# Mutating a nanobody against a Sporosarcina ketopantoate reductase family protein

Target sequence, possibly a single domain of the protein: MLRKVLINCMINPLTAILQLRNGELLERKHAKILFDELFLEISNAFPEMQESLPKDAIEEVCRKTALNQSSMLKDRLNGNSMEIETIVTAVIKMAEKKGTPLPILKTLEKILFVLDGDDCS

Starting nanobody: QVQLQESGGGLVQAGGSLRLSCAASGTIFRIHAMGWYRQAPGKEREFVAAIFRSGFTAYADSVKGRFTISRDNAKNTVYLQMNSLKPEDTAVYYCAVDATDRRTGRRDLYWGQGTQVTVSS

Folding the sequences together gives this model.
């Protein structure tokens, strides 16, 4: 469902790149700034979700899982392939179909692919 | 090695109060966060509360307003003040400490052995 994918898209890329527990997205000053900026971008691209998925709902997920590593962070730390396409690329493609670019998320996607062993040769 | 010592559990009547303590010791480089989980018979372990190095706190909805987490950084000790206890709060309470071990340089979540809290009606 779109709700779950958007929640994961808010939490997994940032925690995996920054190597933070979920609660640290709210606790660390600049992580929270990135979280807020990413939320604004995604919220604008998916206005149909604004009533059912306000920022506080995603922040509550972070609080309830405050000491947890996200699944994407676990994959990174264990040397497993991260699910970048199913979580991040899918959201970017959905927004592109609507004509709404997601420049922050696209930047995070590129960083994640680099971290995941992005071998062009 | 990081070691955790829990105390403060017991039997209390509904409406009563208990205070749990957990002291962390051993080869600690840094404590990032400390918290409490609980597990009732036949249920999954669930998050109760956490406090981060910055002082940021997070609570499960079921305990907000009744439980207060705090810490004493000088003693590497976390406390859980549990007020207005209900029979549904009956569980084994586990201390959890997110710490970096000085000897290995690894950041892990460390667990206590658990302390029983029983709330009678």

The site combines helical residues of the target (Gly23, Glu24, Glu27, Arg63 to Thr65, Asn78) with loop residues (Gln19 to Arg21, Arg28, Ala66 to Gln69). Both chains are numbered sequentially, without an antibody numbering scheme. Every structure and binding outcome here is a computed prediction, not a laboratory measurement.

At the outset, the nanobody's Tyr37, Ala50 and Leu109 surround the target's Leu67. Its Phe52 lies across the helix carrying the target's Glu24, and its Asp98 forms a salt bridge with the target's Arg21. Each mutant is made from the running best and compared with it.

## H32Y + D98E + R107Y

Predicted affinity increases, and this mutant becomes the running best. In CDR1, Tyr32 rests against the target's Arg21, whereas histidine had no steady partner. In CDR3, the longer Glu98 keeps the salt bridge to Arg21 and adds a hydrogen bond to the target's Gln69.

Tyr107 gives up arginine's salt bridge with the target's Glu24, but removes a positive charge near Arg21 and touches the target's Gln69 and Leu77. The pose also shifts, so the credit cannot be divided.

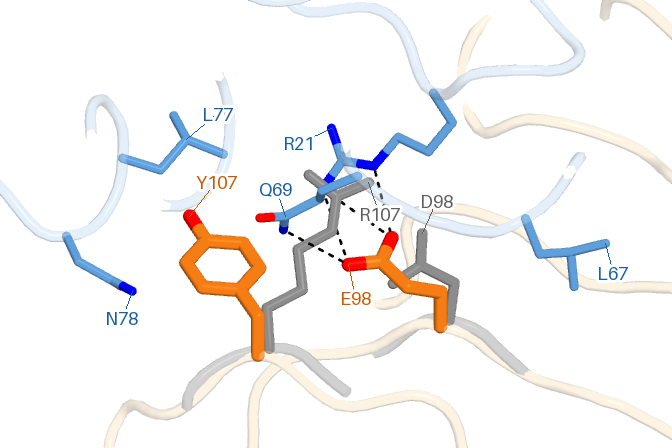
R107Y and D98E near the target's Arg21, Gln69 and Leu77, with the old binder laid onto the new pose, old side chains gray, new ones orange and target residues blue. Dashes in these pictures mark polar contacts in a single prediction; some don't hold up in repeat predictions, and the text doesn't count them.

## Y32H + M34W + T57Y

Predicted binding is weaker. His32 still meets the target's Arg21, though with a smaller ring. Trp34 in CDR1 and Tyr57 in CDR2 only graze the target's Leu67 and Glu27, respectively, as their predecessors did, and the nanobody's Ala50 loses touch with Leu67. The added bulk appears to buy no useful contact.

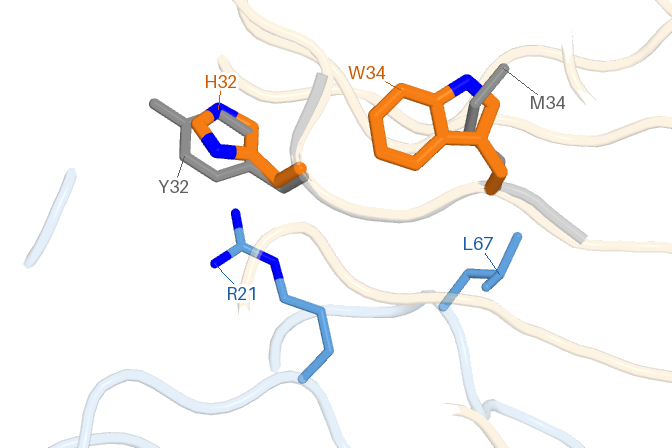
Y32H and M34W with the target's Arg21 and Leu67.

## T57S + E98S + L109Y

Predicted affinity decreases sharply, and the nanobody can no longer be placed reliably. Thr57 was peripheral, but serine at 98 removes the charge that paired with the target's Arg21, while tyrosine at 109 puts a larger ring beside the target's Leu67. Either CDR3 mutation could be responsible.

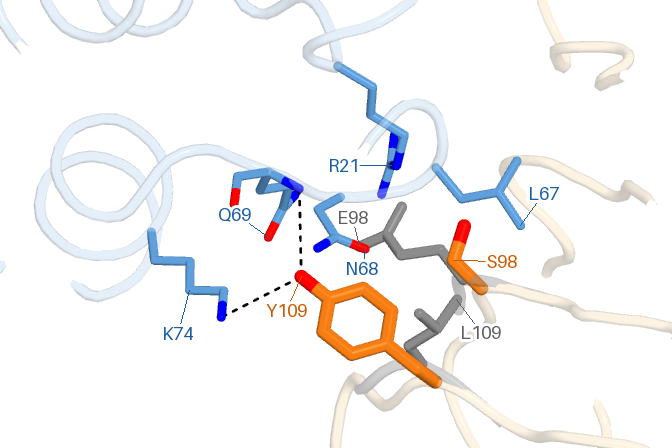
L109Y and E98S with the target's Arg21, Leu67 and Gln69.

## A50P

This single mutation leaves predicted binding much weaker, with no dependable binding geometry. Ala50, at the start of CDR2, sat against the target's Leu67. Proline restricts the backbone and lacks an amide hydrogen, so it may distort the strand that supports this contact.

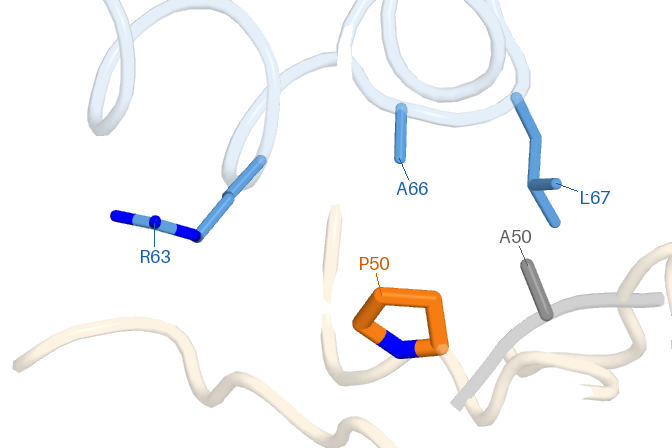
A50P with the target's Arg63, Ala66 and Leu67.

## F56K

Predicted binding is reduced. The ring of Phe56 in CDR2 lay against the target's Glu27 and Arg28, and lysine only brushes them, forming no salt bridge with the glutamate. The nanobody's Ser54 also loses its hydrogen bond to the target's Glu24, although Phe52 gains contact with the target's Ala66. A flat ring seems to suit this spot better than a flexible, charged chain.

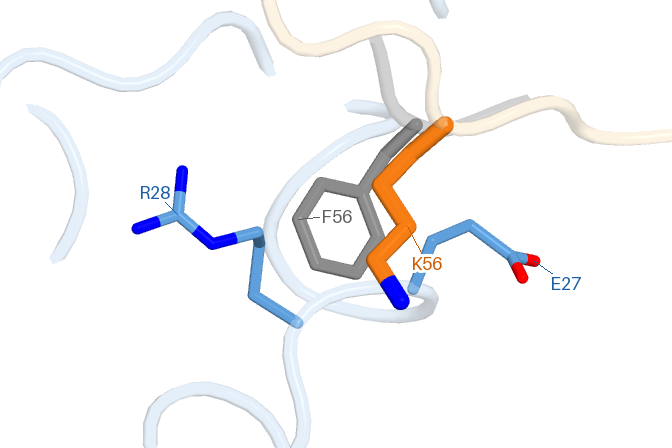
F56K with the target's Glu27 and Arg28.

## Y32D + F52H + E98L

Predicted affinity decreases greatly, and the modelled placement becomes uncertain. All three original side chains touched the target's Arg21, with Phe52 also covering its Gly23 and Glu24. The mutant shrinks that aromatic cover and removes the charge at 98, and Asp32 evidently does not compensate.

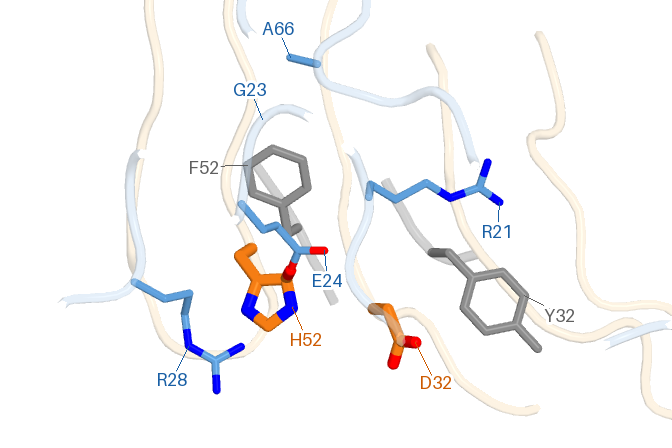
F52H and Y32D with the target's Arg21, Gly23 and Glu24.

## M34V + F56H + T57R

The mutant has weaker predicted binding. His56 keeps contact with the target's Glu27 and Arg28, while Val34 and Arg57 stay at the fringe, the arginine making no salt bridge. Elsewhere, Ala50 parts from the target's Leu67 and Ser54 loses its hydrogen bond to the target's Glu24. These indirect losses may explain the decline.

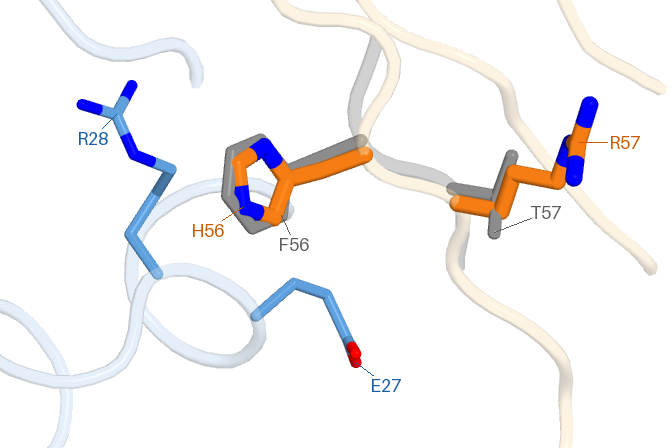
F56H and T57R with the target's Glu27 and Arg28.

## F52W + S54G + D101N

Predicted binding is improved, and all three mutations pass into the running best. Trp52 trades phenylalanine's contact with the target's Arg21 for a span across its Gly23, Glu24, Glu27 and Ala66. It also hydrogen-bonds to the Ala66 backbone, something an indole can do and a phenyl ring cannot.

Gly54 gives up serine's hydrogen bond to the target's Glu24, but the nanobody's Tyr32 now supplies one, and framework Tyr37 gains a bond to the target's Arg63 backbone. Ala33 and Ala50 ease away from the target's Leu67, and Phe56 from its Glu27. Position 101 has no steady contact in either form. Tryptophan is a plausible source of the gain, though it is not tested alone.

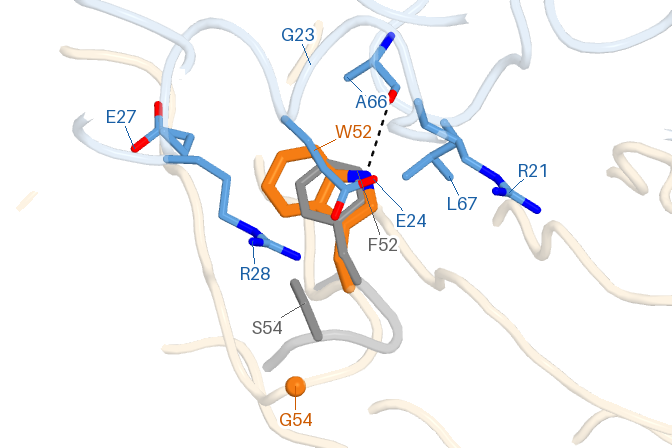
F52W and S54G with the target's Gly23, Glu24, Glu27 and Ala66.

## G35P + A50R + R106E

Predicted affinity decreases steeply, with no trustworthy arrangement of the complex. Gly35 and Ala50 sat at the edge of the target's Leu67, where proline could strain the backbone and arginine could crowd the interface. Glu106 also reverses the charge of a CDR3 residue that touched the target's Asn78.

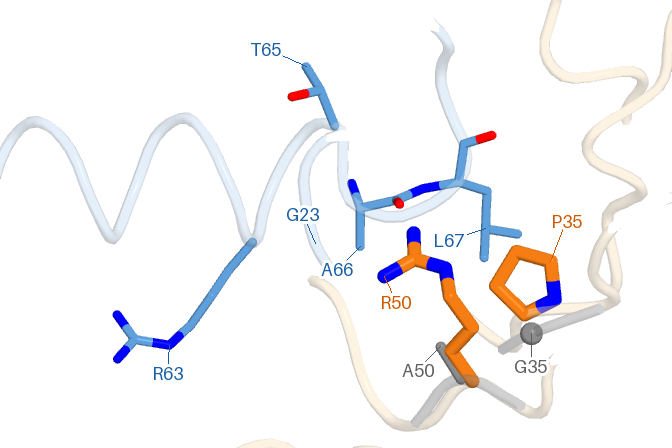
A50R and G35P, laid onto the earlier design's pose, with the target's Arg63, Ala66 and Leu67.

## A58D + V97N + E98D

Binding is predicted to be far weaker, and the model does not settle on a pose. Ala58 in CDR2 touched the target's Glu27, so aspartate may bring repulsion. Val97 had no steady target contact. Asp98 keeps its charge but shortens a side chain that reached the target's Arg21, Leu67 and Gln69.

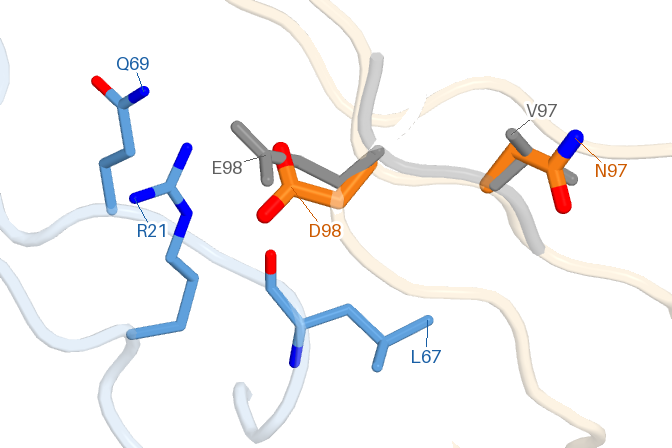
E98D and V97N, laid onto the earlier design's pose, with the target's Arg21, Leu67 and Gln69.

## T100E

Predicted affinity increases, making this the running best. Neither threonine nor glutamate at this CDR3 position touches the target steadily, so the contacts do not explain the gain. An effect on loop shape or long-range electrostatics is possible.

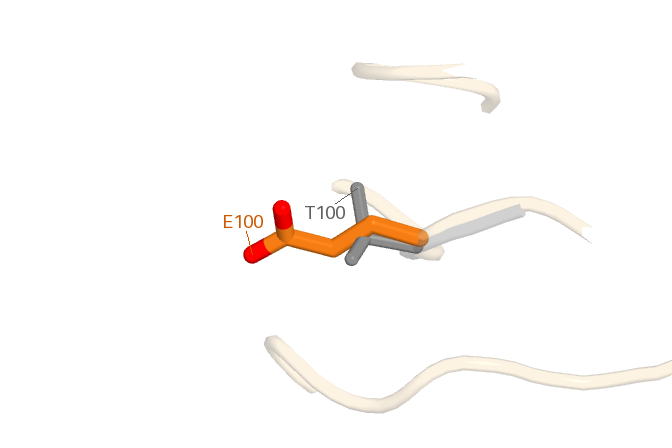
T100E, with no target residue close enough to be drawn.

## F56Y + T57N + E98V

Predicted binding is greatly reduced. Tyr56 retains the contact with the target's Arg28, and Asn57 remains marginal. Val98 still touches the target's Arg21 but loses the salt bridge, the hydrogen bond to its Gln69 and the contact with its Leu67.

The nanobody's Tyr37 and Trp52 also lose their bonds to the target backbone at Arg63 and Ala66, respectively. New contacts form, including Ala50 and Trp52 with the target's Leu67, but apparently cannot replace this polar network.

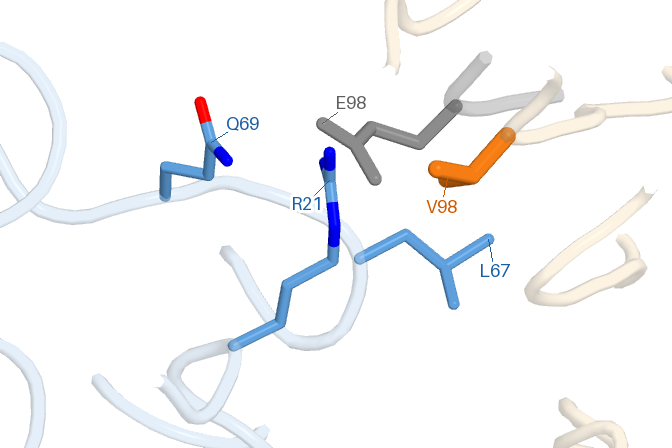
E98V with the target's Arg21, Leu67 and Gln69.

## Y32N + W52F + F56S

Here predicted binding is much weaker. Asn32 keeps the target's Arg21 but lets go of its Glu24. Phe52 covers only the target's Gly23 and Glu24, without the bond to its Ala66 backbone, and Ser56 scarcely reaches its Arg28. Tyr37 also loses its bond to the target's Arg63 backbone. Together, the losses suggest that broad aromatic coverage matters here.

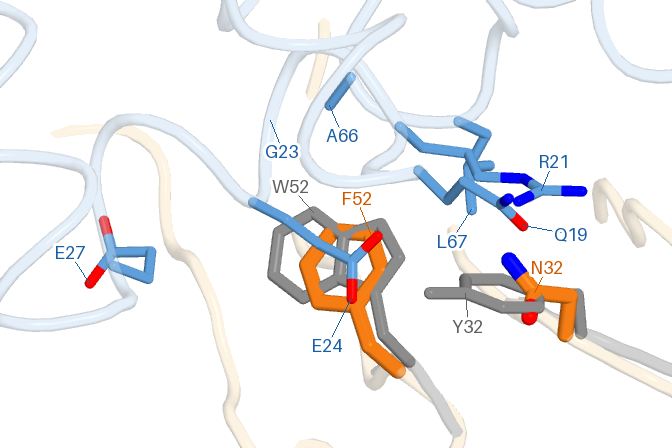
W52F and Y32N with the target's Arg21, Glu24, Glu27 and Ala66.

## A50G + E98R + L109Y

A large decrease in predicted affinity follows, and the nanobody's position is unresolved. Arg98 would put a positive charge beside the target's Arg21 in place of a salt bridge. Gly50 and Tyr109 also reshape the surface around the target's Leu67, so charge need not be the only cause.

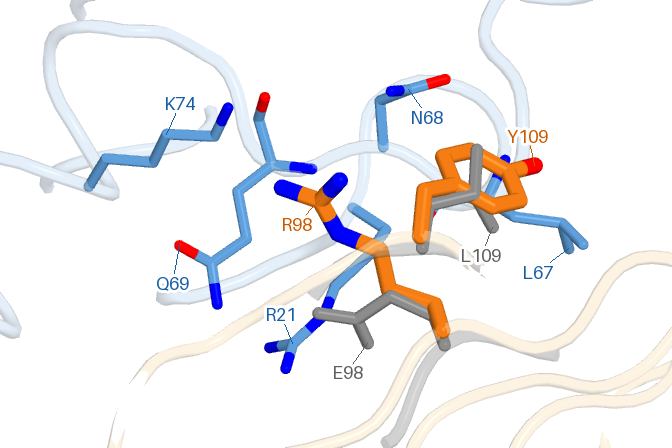
E98R and L109Y, laid onto the earlier design's pose, with the target's Arg21, Leu67 and Gln69.

## L109D

Predicted binding is far weaker from this mutation alone, and no reliable pose emerges. Leu109 made a hydrophobic contact with the target's Leu67. Aspartate offers little nonpolar surface and is costly to shield from water, which probably makes it a poor partner for leucine.

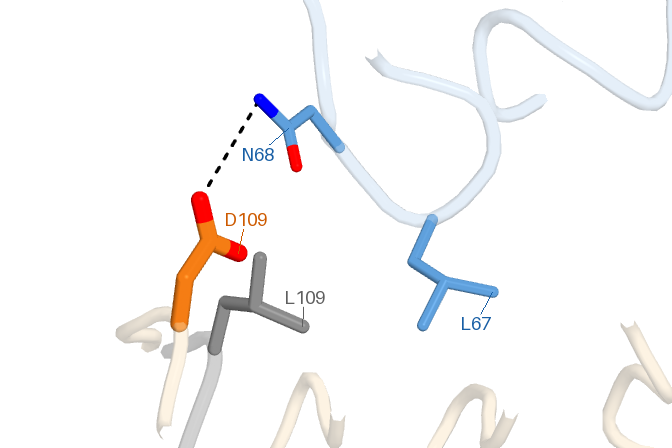
L109D with the target's Leu67 and Asn68.

## W52F + E98D + R106L

Predicted affinity decreases markedly. Phe52 regains the target's Arg21 but loses its Glu27 and the hydrogen bond to its Ala66 backbone. Asp98 keeps the salt bridge to Arg21 yet no longer reaches the target's Leu67 or Gln69. Leu106 preserves the contact with the target's Asn78.

Tyr32 gains a bond to the target's Gln19 backbone, while Tyr37 loses the one at Arg63. The salt bridge by itself appears insufficient.

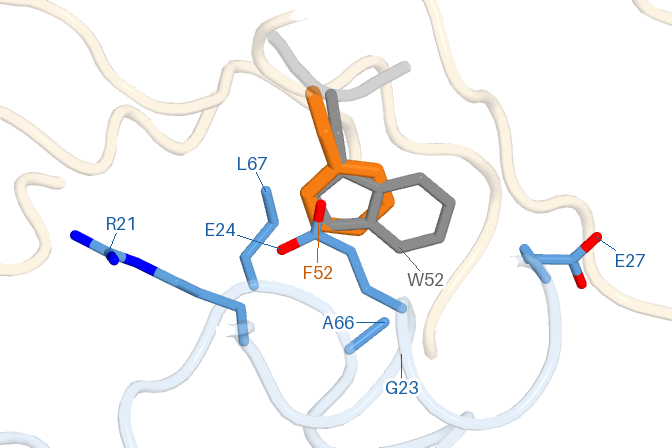
W52F with the target's Arg21, Glu24, Glu27 and Ala66.

## T57Y + Y107T + L109I

Predicted binding is reduced. Ile109 keeps the target's Leu67 and adds its Asn68, while positions 57 and 107 make only glancing contact before and after. The clearer changes lie elsewhere: Tyr32 releases the target's Glu24, and Glu98 loses its hydrogen bond to the target's Gln69. The CDR3 mutations may alter how these residues are presented.

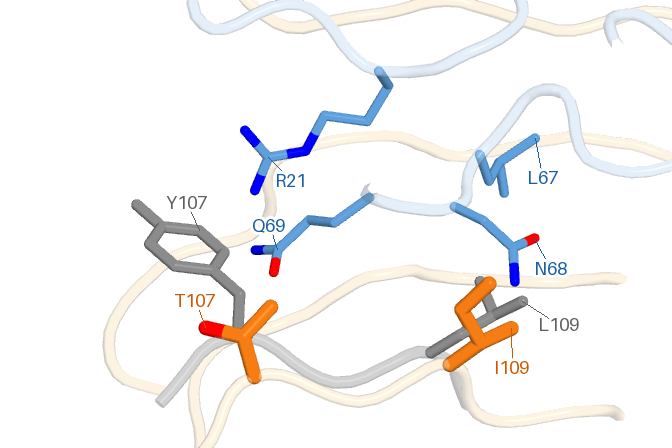
L109I and Y107T with the target's Arg21, Leu67, Asn68 and Gln69.

## G35T + A58Y + E98H

The result is much weaker predicted binding, without a well-defined complex. Thr35 and Tyr58 add bulk where small residues sat near the target's Leu67 and Glu27, respectively. His98 lacks the negative charge that paired with the target's Arg21. Crowding and the missing charge could both contribute.

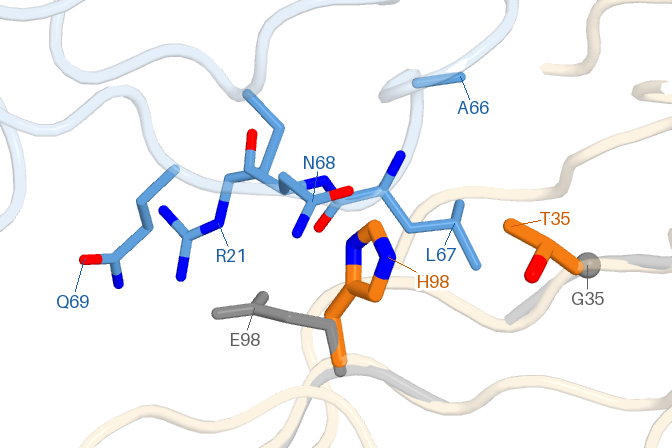
E98H and G35T, laid onto the earlier design's pose, with the target's Arg21, Leu67 and Gln69.

## The final design

The best design overall carries H32Y + F52W + S54G + D98E + T100E + D101N + R107Y. Its predicted binding is much stronger than the starting nanobody's, and its interface is modelled with confidence.

Final sequence: QVQLQESGGGLVQAGGSLRLSCAASGTIFRIYAMGWYRQAPGKEREFVAAIWRGGFTAYADSVKGRFTISRDNAKNTVYLQMNSLKPEDTAVYYCAVEAENRRTGRYDLYWGQGTQVTVSS

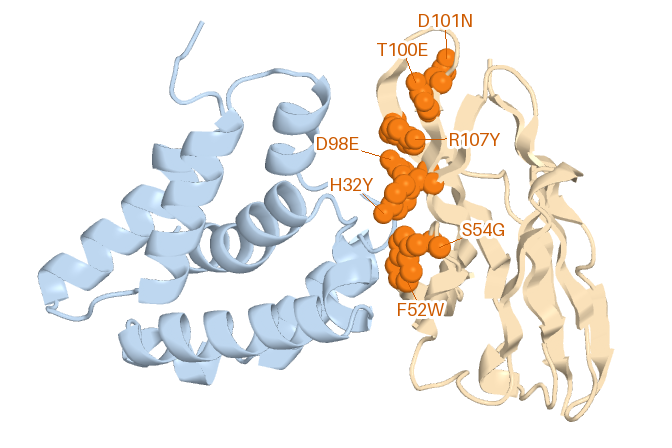
The whole final complex, with the target pale blue, the binder pale orange and side chains that differ from the start as orange spheres.

## What this target wants from a binder

The predictions favor glutamate at binder position 98, long enough to pair with the target's Arg21 while reaching its Gln69 and Leu67. Every mutant that replaces it fares far worse, although each carries other mutations too.

They also favor aromatic side chains with hydrogen-bond donors: Tyr32 against the target's Arg21 and Glu24, and Trp52 across its Gly23, Glu24 and Glu27, bonded to the Ala66 backbone. Phe56 provides a flat surface for the target's Arg28, and Leu109 a hydrophobic partner for its Leu67. Glu100 is favored for reasons the contacts do not reveal.

The framework shares the interface. Tyr37 bonds to the target backbone at Arg63, Lys64 and Ala66, Phe47 rests against the target's Arg63 and Ala66, and Glu44 forms a salt bridge with the target's Lys64.

Single mutations argue against proline at binder position 50, lysine at 56 and aspartate at 109. Combined mutations suggest, less firmly, keeping positions 35, 50 and 58 small, preserving the large rings at 32 and 52, and expecting little from the peripheral positions 34 and 57.